Client: A histidine on the target's helical surface touches all three binding loops of this nanobody. The target is small ribosomal subunit protein bS20 from the PVC group.

Its sequence is: MPHHQAQKKSLRQDAKRYERNRSAKSRVRTLEKKLRATLAKGDVEGARAQFKDVQKALDHAKSRKLLKAETVSRKKGQLAKHVNALAASSAQ

The starting nanobody is: QVQLVESGGGLVQPGGSLRLSCAASGFPFIMMSFAWFRQAPGKEREGVSWLPSLGGRATYVDSVKDRFTISRHNANNTVYLQMNMLKPEDTAIYYCAAYVGLYEDDVNLDYAYWGQGTQVTVSS

The predicted pose of the binder on its target:
Amino acid sequence: MPHHQAQKKSLRQDAKRYERNRSAKSRVRTLEKKLRATLAKGDVEGARAQFKDVQKALDHAKSRKLLKAETVSRKKGQLAKHVNALAASSAQ
Amino acid sequence: QVQLVESGGGLVQPGGSLRLSCAASGFPFIMMSFAWFRQAPGKEREGVSWLPSLGGRATYVDSVKDRFTISRHNANNTVYLQMNMLKPEDTAIYYCAAYVGLYEDDVNLDYAYWGQGTQVTVSS
């Protein structure tokens, strides 16, 4: 009966993976919304800090294969452009 | 205070063209993404075209693709919608909206600012 025990362990691991994946997706969405609000307020230092948080969340989602590496790289690049543009506009 | 002012609407015959303008003030123009929406009589407002900040790629709803072109002119803080080959079903009030989009395909409007709208009527 080893096949039945292996199936039961796999099902428990699938359930844990599903919940971690759901939490990781929710974390990314939450942090993106927070960063968007901070950019709209013109808060450069807040945006810089939140950009780091979004990068970490994107990397975490990539490691769990929730997002492709190409997608994560593109999103990071686009976020960096926004933060840098805000910083440049505030320096004037 | 963010302000958006649309202009360029009017009455045009089927097959004709119009160019709508959206003058923006009160915020860093390059940081904002823009969109055009329209609302026909008795219908819900619908998105027409989107232009992300920082040189992102424009996108369009299928019904206007290849007929409408959204663009921005940073020197005068103005967004345009060139509408060619107009049809009676394009008749609507057209609204300009501005928002902070994080990505080129981001159409989240949680922080959107809206203009007053400009009427476009396509009729013989």
């Amino acid at each position: 009966m080893p096949h039945h025990q292996a199936q039961k362990k796999s099902l428990r691991q699938d359930a844990k993976r599903y919940e971690r994946n759901r939490s990781a997706k929710s974390r990314v969405r939450t942090l993106e919304k927070k960063l968007r609000a901070t950019l709209a307020k013109g808060d450069v230092e807040g945006a810089r800090a939140q950009f780091k948080d979004v990068q970490k969340a994107l990397d975490h989602a990539k490691s769990r294969k929730l997002l492709k590496a190409e997608t994560v790289s593109r999103k990071k690049g686009q976020l960096a452009k926004h933060v840098n543009a805000l910083a440049a506009s505030s320096a004037q | 205070q963010v302000q958006l002012v649309e202009s360029g609407g009017g009455l045009v015959q089927p097959g004709g063209s119009l160019r709508l303008s959206c003058a923006a003030s009160g915020f860093p123009f390059i940081m904002m993404s823009f969109a055009w929406f329209r609302q026909a009589p008795g219908k819900e407002r619908e998105g027409v075209s989107w232009l992300p900040s920082l040189g992102g790629r424009a996108t369009y709803v299928d019904s206007v693709k290849d007929r409408f072109t959204i663009s921005r002119h940073n020197a005068n803080n103005t967004v345009y919608l060139q509408m060619n080959m107009l049809k009676p079903e394009d008749t609507a009030i057209y609204y300009c909206a501005a928002y902070v989009g994080l990505y080129e395909d981001d159409v989240n409007l949680d922080y959107a600012y809206w203009g007053q709208g400009t009427q476009v009527t396509v009729s013989s």

Consultant: That is target H82, numbering sequentially along each chain, with no antibody scheme. Binder M31 in CDR1 and L54 in CDR2 rest against it, while S53 in CDR2 and the backbone of G101 in CDR3 hydrogen-bond to it. All structures here are computed, and each swap's effect is inferred from those predictions, not measured.

Client: With that nanobody as the template, what about S to G at position 53 plus Y to G at position 103?

Consultant: Binder S53 has that bond to target H82, and Y103 hydrogen-bonds to target E32 while lying against K75, Q78 and L79. The mutant is predicted to be severely damaging. No reliable pose emerges, plausibly because glycine strips away both side chains and loosens the loops.

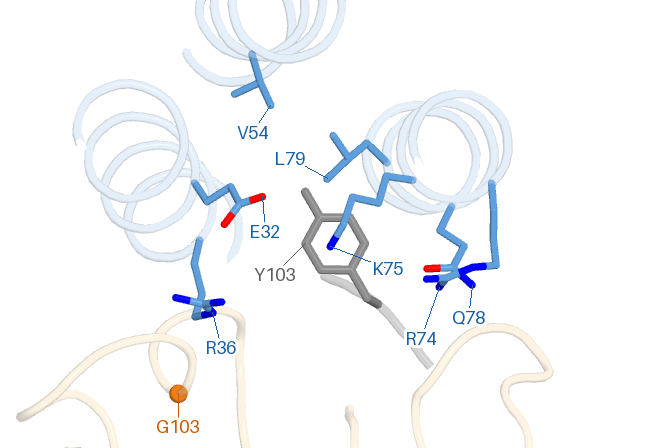
Y to G at position 103, overlaid on the template pose near target E32, K75, Q78 and L79, with the old side chain gray, the new orange and target residues blue. Only one of the repeated predictions is pictured each time, with dashes for its possible hydrogen bonds; the description keeps to bonds found in a majority of the models.

Client: And V to I at position 100 with Y to F at position 103?

Consultant: Binder V100 touches target L39 and A40 and bonds through its backbone to R36; Y103 bonds to target E32. Predicted binding is far weaker, and the placement is uncertain. Losing the tyrosine hydroxyl may be responsible, though this pair cannot separate the swaps.

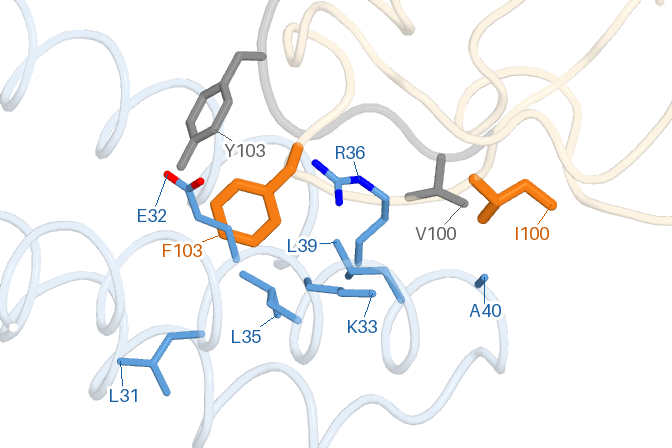
V to I at position 100 and Y to F at position 103, overlaid near target E32, R36, L39 and A40.

Client: What does P to T at position 28 do?

Consultant: Binder P28 only grazes target S89. The swap is predicted to be beneficial and enters the template. T28 hydrogen-bonds to the backbones of target A40 and G42, and binder M32 now meets A40. One bond joins backbone to backbone, so freeing the amide hydrogen that proline lacks probably helps.

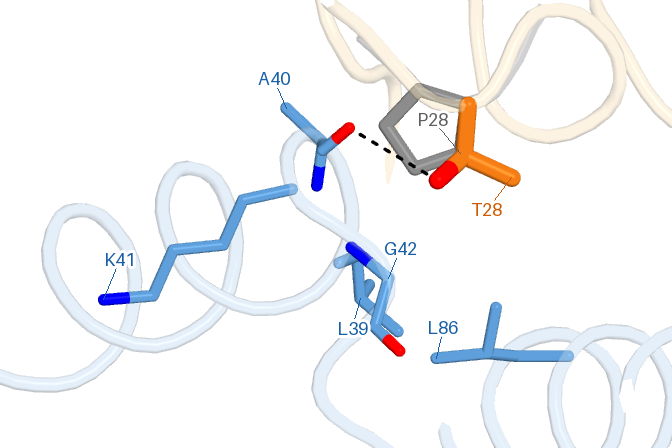
P to T at position 28, overlaid on the new pose beside target A40 and G42.

Client: Suppose we take T to I at position 28 and Y to L at position 103.

Consultant: Binder T28 holds target A40 and G42, while Y103 spans target E32, K75, Q78 and L79. This mutant ranks far lower. It has no dependable pose, but both swaps remove a hydroxyl, and losing the aromatic ring may add to the cost.

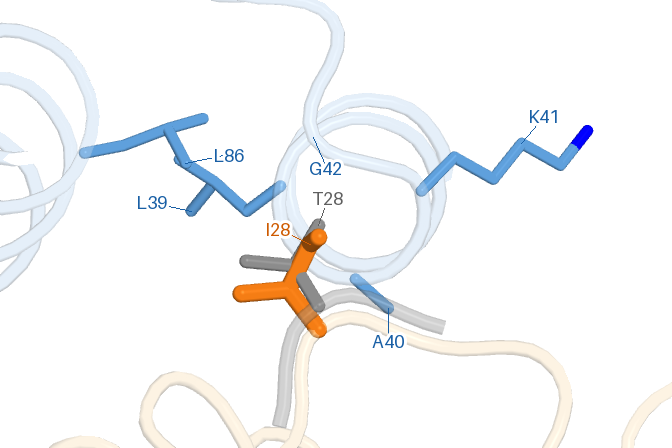
T to I at position 28, near target A40, K41 and G42.

Client: How about V to I at position 100 with Y to E at position 111?

Consultant: Binder V100 lies against target R36, L39 and A40; Y111 has no lasting contact. The pair is predicted to improve binding and is carried forward. I100 covers the same residues without the backbone bond, while E111 touches target K33 and forms a salt bridge with R36. Charge pairing likely helps, although binder E104 loses its bond to target Q78. Since I100 is acceptable here, the earlier loss points toward F103.

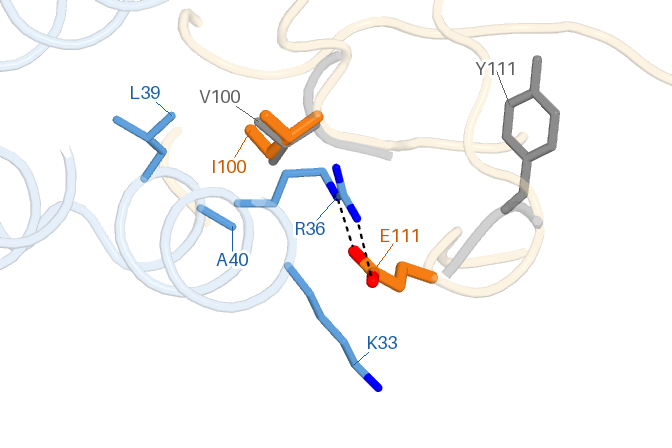
V to I at position 100 and Y to E at position 111, with target K33, R36, L39 and A40.

Client: What of L to F at position 54, Y to L at position 103 and E to L at position 111?

Consultant: Binder L54 contacts target K81, H82 and A85, Y103 bonds to target E32, and E111 pairs with target R36. The combination is predicted to be strongly deleterious. No trustworthy complex appears, perhaps because the leucines can supply neither polar interaction.

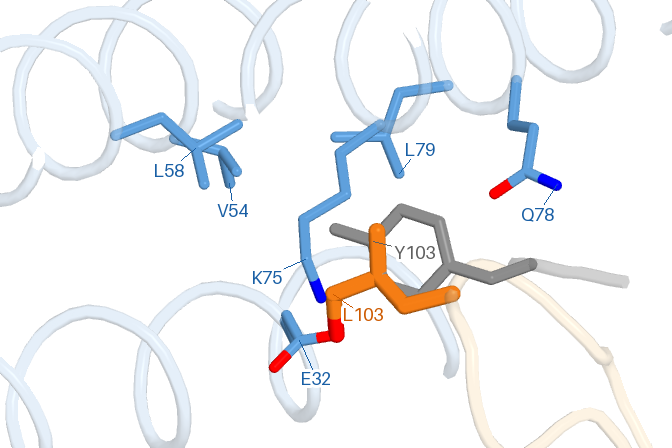
Y to L at position 103, among target E32, K75, Q78 and L79.

Client: Consider F to Y at position 27, L to R at position 102 and E to D at position 104.

Consultant: Binder F27 and E104 merely brush target A40 and Q78, respectively; L102 nestles among target E32, L35, R36 and L79. Predicted binding is much weaker. The pose is unresolved, but arginine would plausibly sit badly between leucines and beside another positive charge.

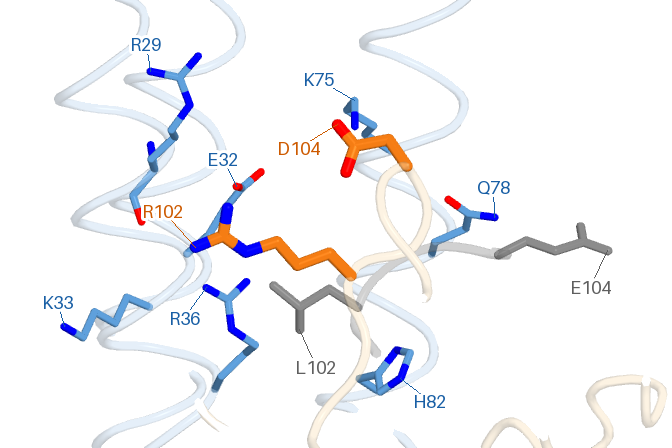
L to R at position 102 and E to D at position 104, overlaid near target E32, R36 and Q78.

Client: And L to H at position 102, Y to K at position 103 and E to Y at position 111?

Consultant: Binder L102 and Y103 both touch target E32 and L79, while E111 bridges to target R36. These swaps are predicted to impair binding greatly, leaving no credible pose. They probably sacrifice hydrophobic packing and a charge pair at once.

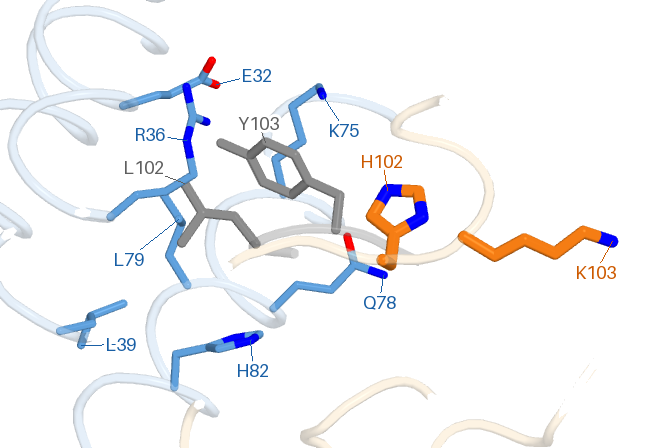
L to H at position 102 and Y to K at position 103, overlaid near target E32, R36 and L79.

Client: What about M to F at position 32 alone?

Consultant: Binder M32 leans on target A40. The swap is predicted to be neutral, so the template stays. F32 reaches the same alanine, apparently gaining little from its ring. Binder T28 loses its hydrogen bonds, and the contacts don't explain why that costs nothing evident.

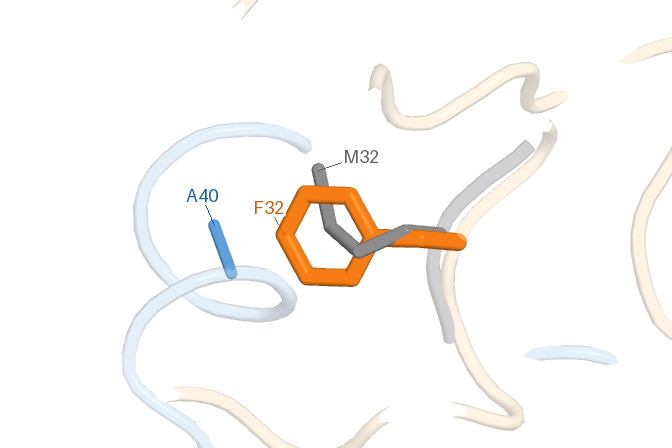
M to F at position 32, beside target A40.

Client: And its neighbour, M to I at position 31?

Consultant: Binder M31 covers target H82, A85 and L86. The mutant ranks about level and is not kept. I31 trades target H82 for L39, and binder T28 again loses its bonds. New links, from binder S53 to target H82 and binder D106 to target R36, may compensate.

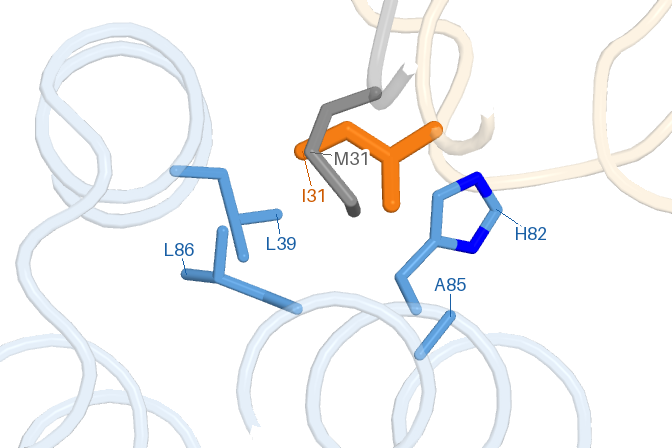
M to I at position 31, with target L39, H82, A85 and L86.

Client: How does L to E at both positions 54 and 102 fare?

Consultant: Binder L54 sits on target K81, H82 and A85, and L102 on target E32, L35, R36 and L79. The pair is predicted to be highly damaging, with no settled pose. Despite the positive charges nearby, burying carboxylates where leucines pack is probably costly.

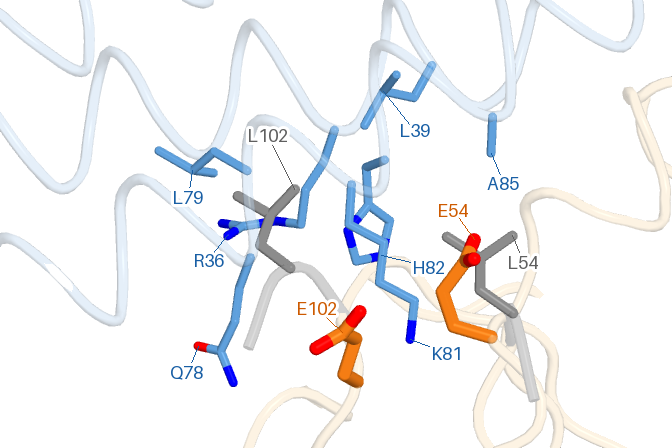
L to E at positions 54 and 102, overlaid near target R36, L79, K81 and H82.

Client: Take M to L at position 31 with I to Q at position 100.

Consultant: Binder M31 touches target H82, A85 and L86; I100 touches target R36, L39 and A40. This mutant ranks lower. L31 lets go of target H82, Q100 adds a backbone bond to target R36, and binder T28 loses its bonds while others form elsewhere. New hydrogen bonds seemingly cannot make up for poorer hydrophobic cover.

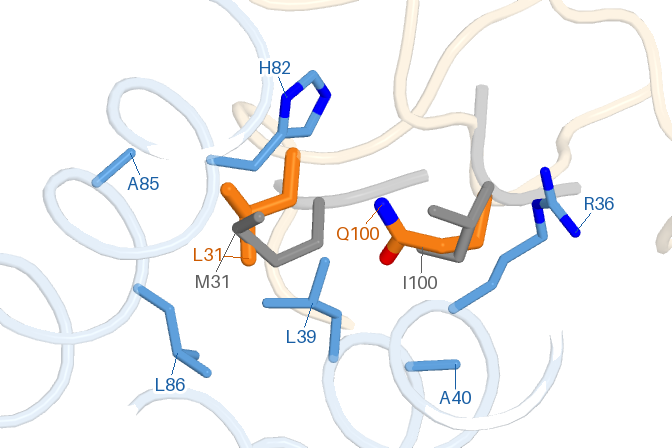
M to L at position 31 and I to Q at position 100, with target R36, L39, H82 and L86.

Client: What about D to E at position 106 and N to V at position 108?

Consultant: Both binder residues just skim target R36. Together the swaps are predicted to be advantageous, and the template takes both. E106 forms a salt bridge with that arginine and V108 presses against it. Longer reach and a nonpolar neighbour may each contribute.

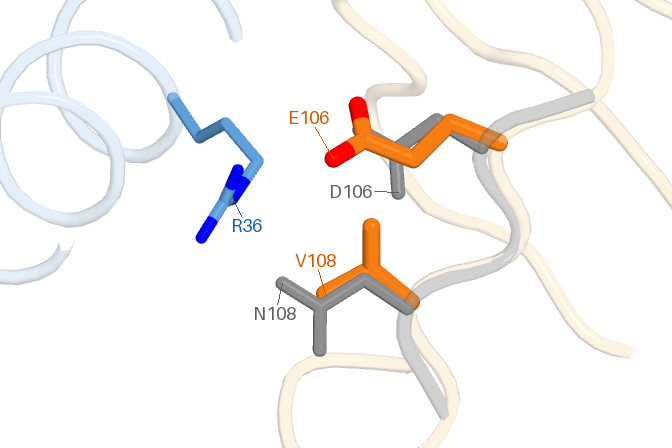
D to E at position 106 and N to V at position 108, around target R36.

Client: And T to I at position 28 with G to I at position 101?

Consultant: Binder T28 bonds to target A40 and G42, and the G101 backbone to target H82. Predicted binding is far weaker. I28 keeps only the backbone-to-backbone bond and touches target G42, I101 keeps its bond, and binder L54 loses its backbone bond to target K81. Branching close to the backbone might strain CDR3, but the contacts hardly explain so large a drop.

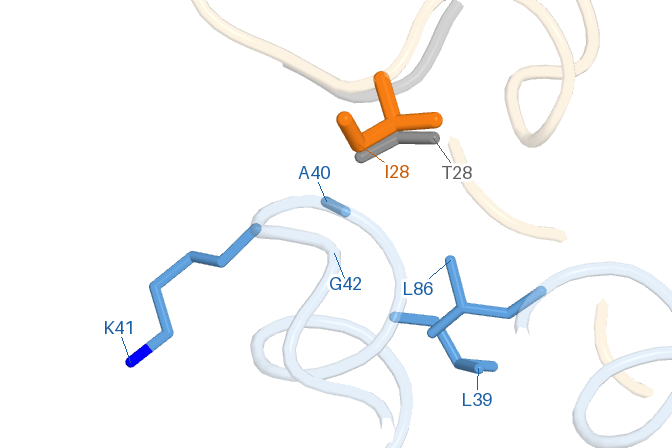
T to I at position 28, near target A40, G42 and L86.

Client: What happens with Y to D at position 103 and E to D at position 104?

Consultant: Binder Y103 engages target E32, K75, Q78 and L79, and in this template the E104 backbone bonds to target Q78. The mutant ranks much lower. D103 abandons those partners for a salt bridge with target R74, and D104 loses steady contact. One charge pair is apparently a poor substitute for the ring's broad packing.

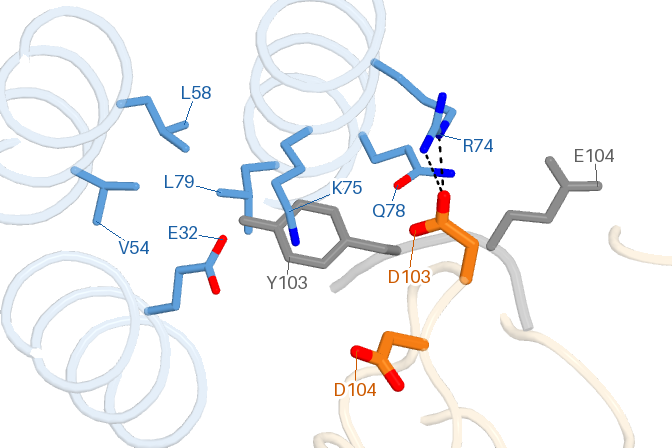
Y to D at position 103 and E to D at position 104, with target E32, R74 and Q78.

Client: How about F to V at position 27 and L to I at position 54?

Consultant: Binder F27 grazes target A40, while L54 contacts target K81, H82 and A85. The pair is predicted to be tolerated, without gain, and is left out. V27 remains peripheral; I54 loses target A85 and the backbone bond to K81 but still rests on K81 and H82, which seems sufficient.

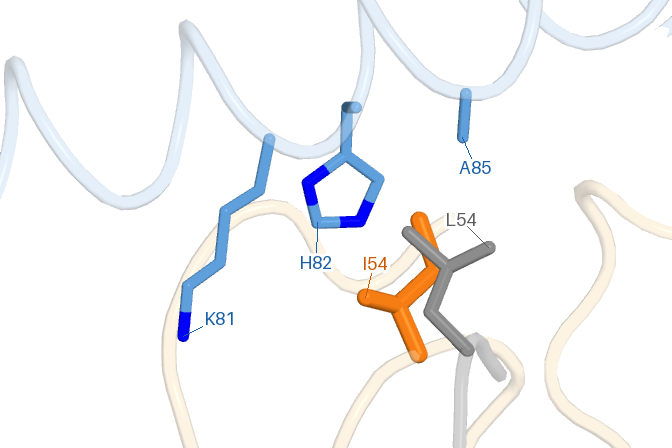
L to I at position 54, against target K81, H82 and A85.

Client: Consider P to N at position 52, V to N at position 108 and E to D at position 111.

Consultant: Binder P52 has no stable contact, V108 touches target R36, and E111 engages target K33 and R36. The set is predicted to be deleterious. N52 stays unengaged and N108 still meets the arginine, but D111 makes no salt bridge here. That loss may matter, as may removing proline's rigidity.

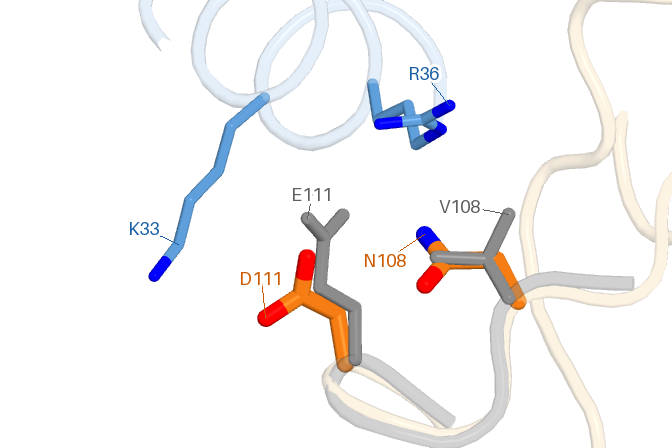
V to N at position 108 and E to D at position 111, near target K33 and R36.

Client: And E to P at position 106 with V to I at position 108?

Consultant: Binder E106 pairs with target R36, and V108 lies alongside it. The swaps are predicted to impair binding. P106 has no steady contact and I108 scarcely reaches the arginine, so the missing charge pair and looser packing are likely causes.

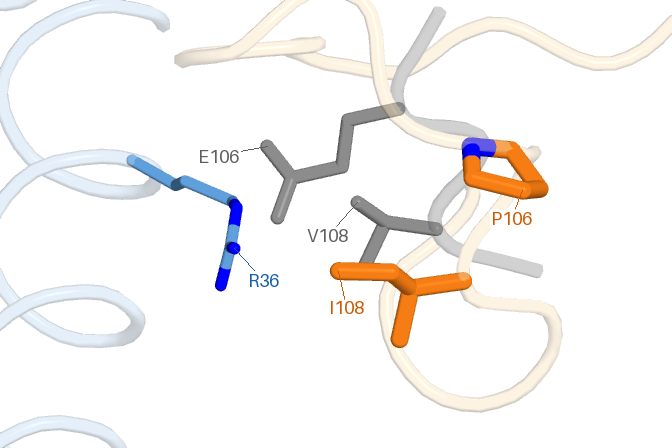
E to P at position 106 and V to I at position 108, beside target R36.

Client: What about T to V at position 28, G to Q at position 101 and E to D at position 111?

Consultant: Binder T28 bonds to target A40 and G42, G101 to target H82, and E111 pairs with target R36. Predicted binding is stronger, and all three enter the template. V28 retains the backbone bond with target A40 and touches L86, Q101 keeps its backbone bond, and D111 holds the salt bridge this time. Binder E106 switches from target R36 to K75. Spreading the acids across two positive partners may help, though no swap is isolated.

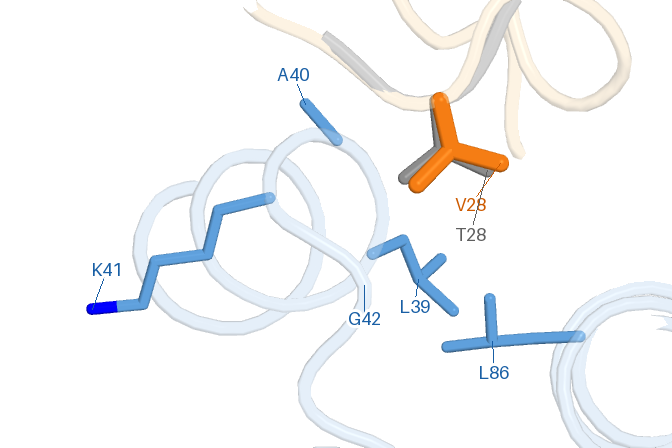
T to V at position 28, near target A40, G42 and L86.

Client: Which design is best overall?

Consultant: That last mutant, which ranks far higher than the start and has a confidently predicted interface.

Its sequence is: QVQLVESGGGLVQPGGSLRLSCAASGFVFIMMSFAWFRQAPGKEREGVSWLPSLGGRATYVDSVKDRFTISRHNANNTVYLQMNMLKPEDTAIYYCAAYIQLYEDEVVLDDAYWGQGTQVTVSS

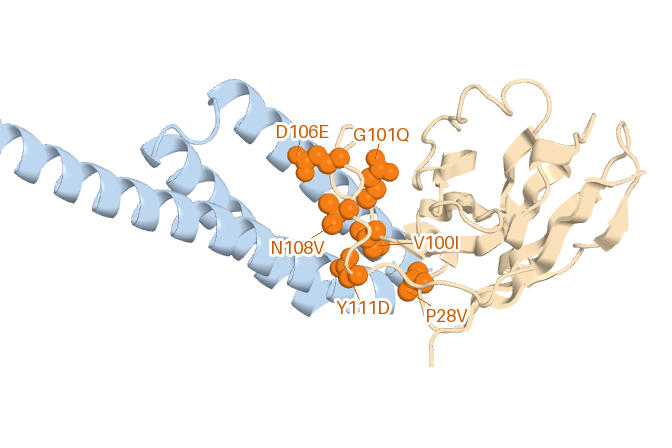
The whole final complex, with the target pale blue, the binder pale orange and side chains differing from the start as orange spheres.

Client: So what does this target want from a binder?

Consultant: The predictions favor a CDR3 core of L102 and Y103 against target E32 and L79, with the tyrosine also covering K75 and Q78. Every mutant altering either ranks far lower, although each carries more than one swap. Around that core they favor aliphatic side chains: binder position 100 on target L39 and A40, position 31 on target A85 and L86, and position 54 on target K81 and H82.

At the edges, they favor threonine or valine at binder position 28, bonding through the backbone to target A40, valine at 108 against target R36, and acids at 106 and 111 facing target K75, R36 and K33. Glycine or glutamine serves at binder position 101, whose backbone holds target H82.

They disfavor charged or polar replacements for the binder's packing leucines and I100, isoleucines at 28 and 101 together, giving up the salt bridges, and replacing Y103, even with phenylalanine.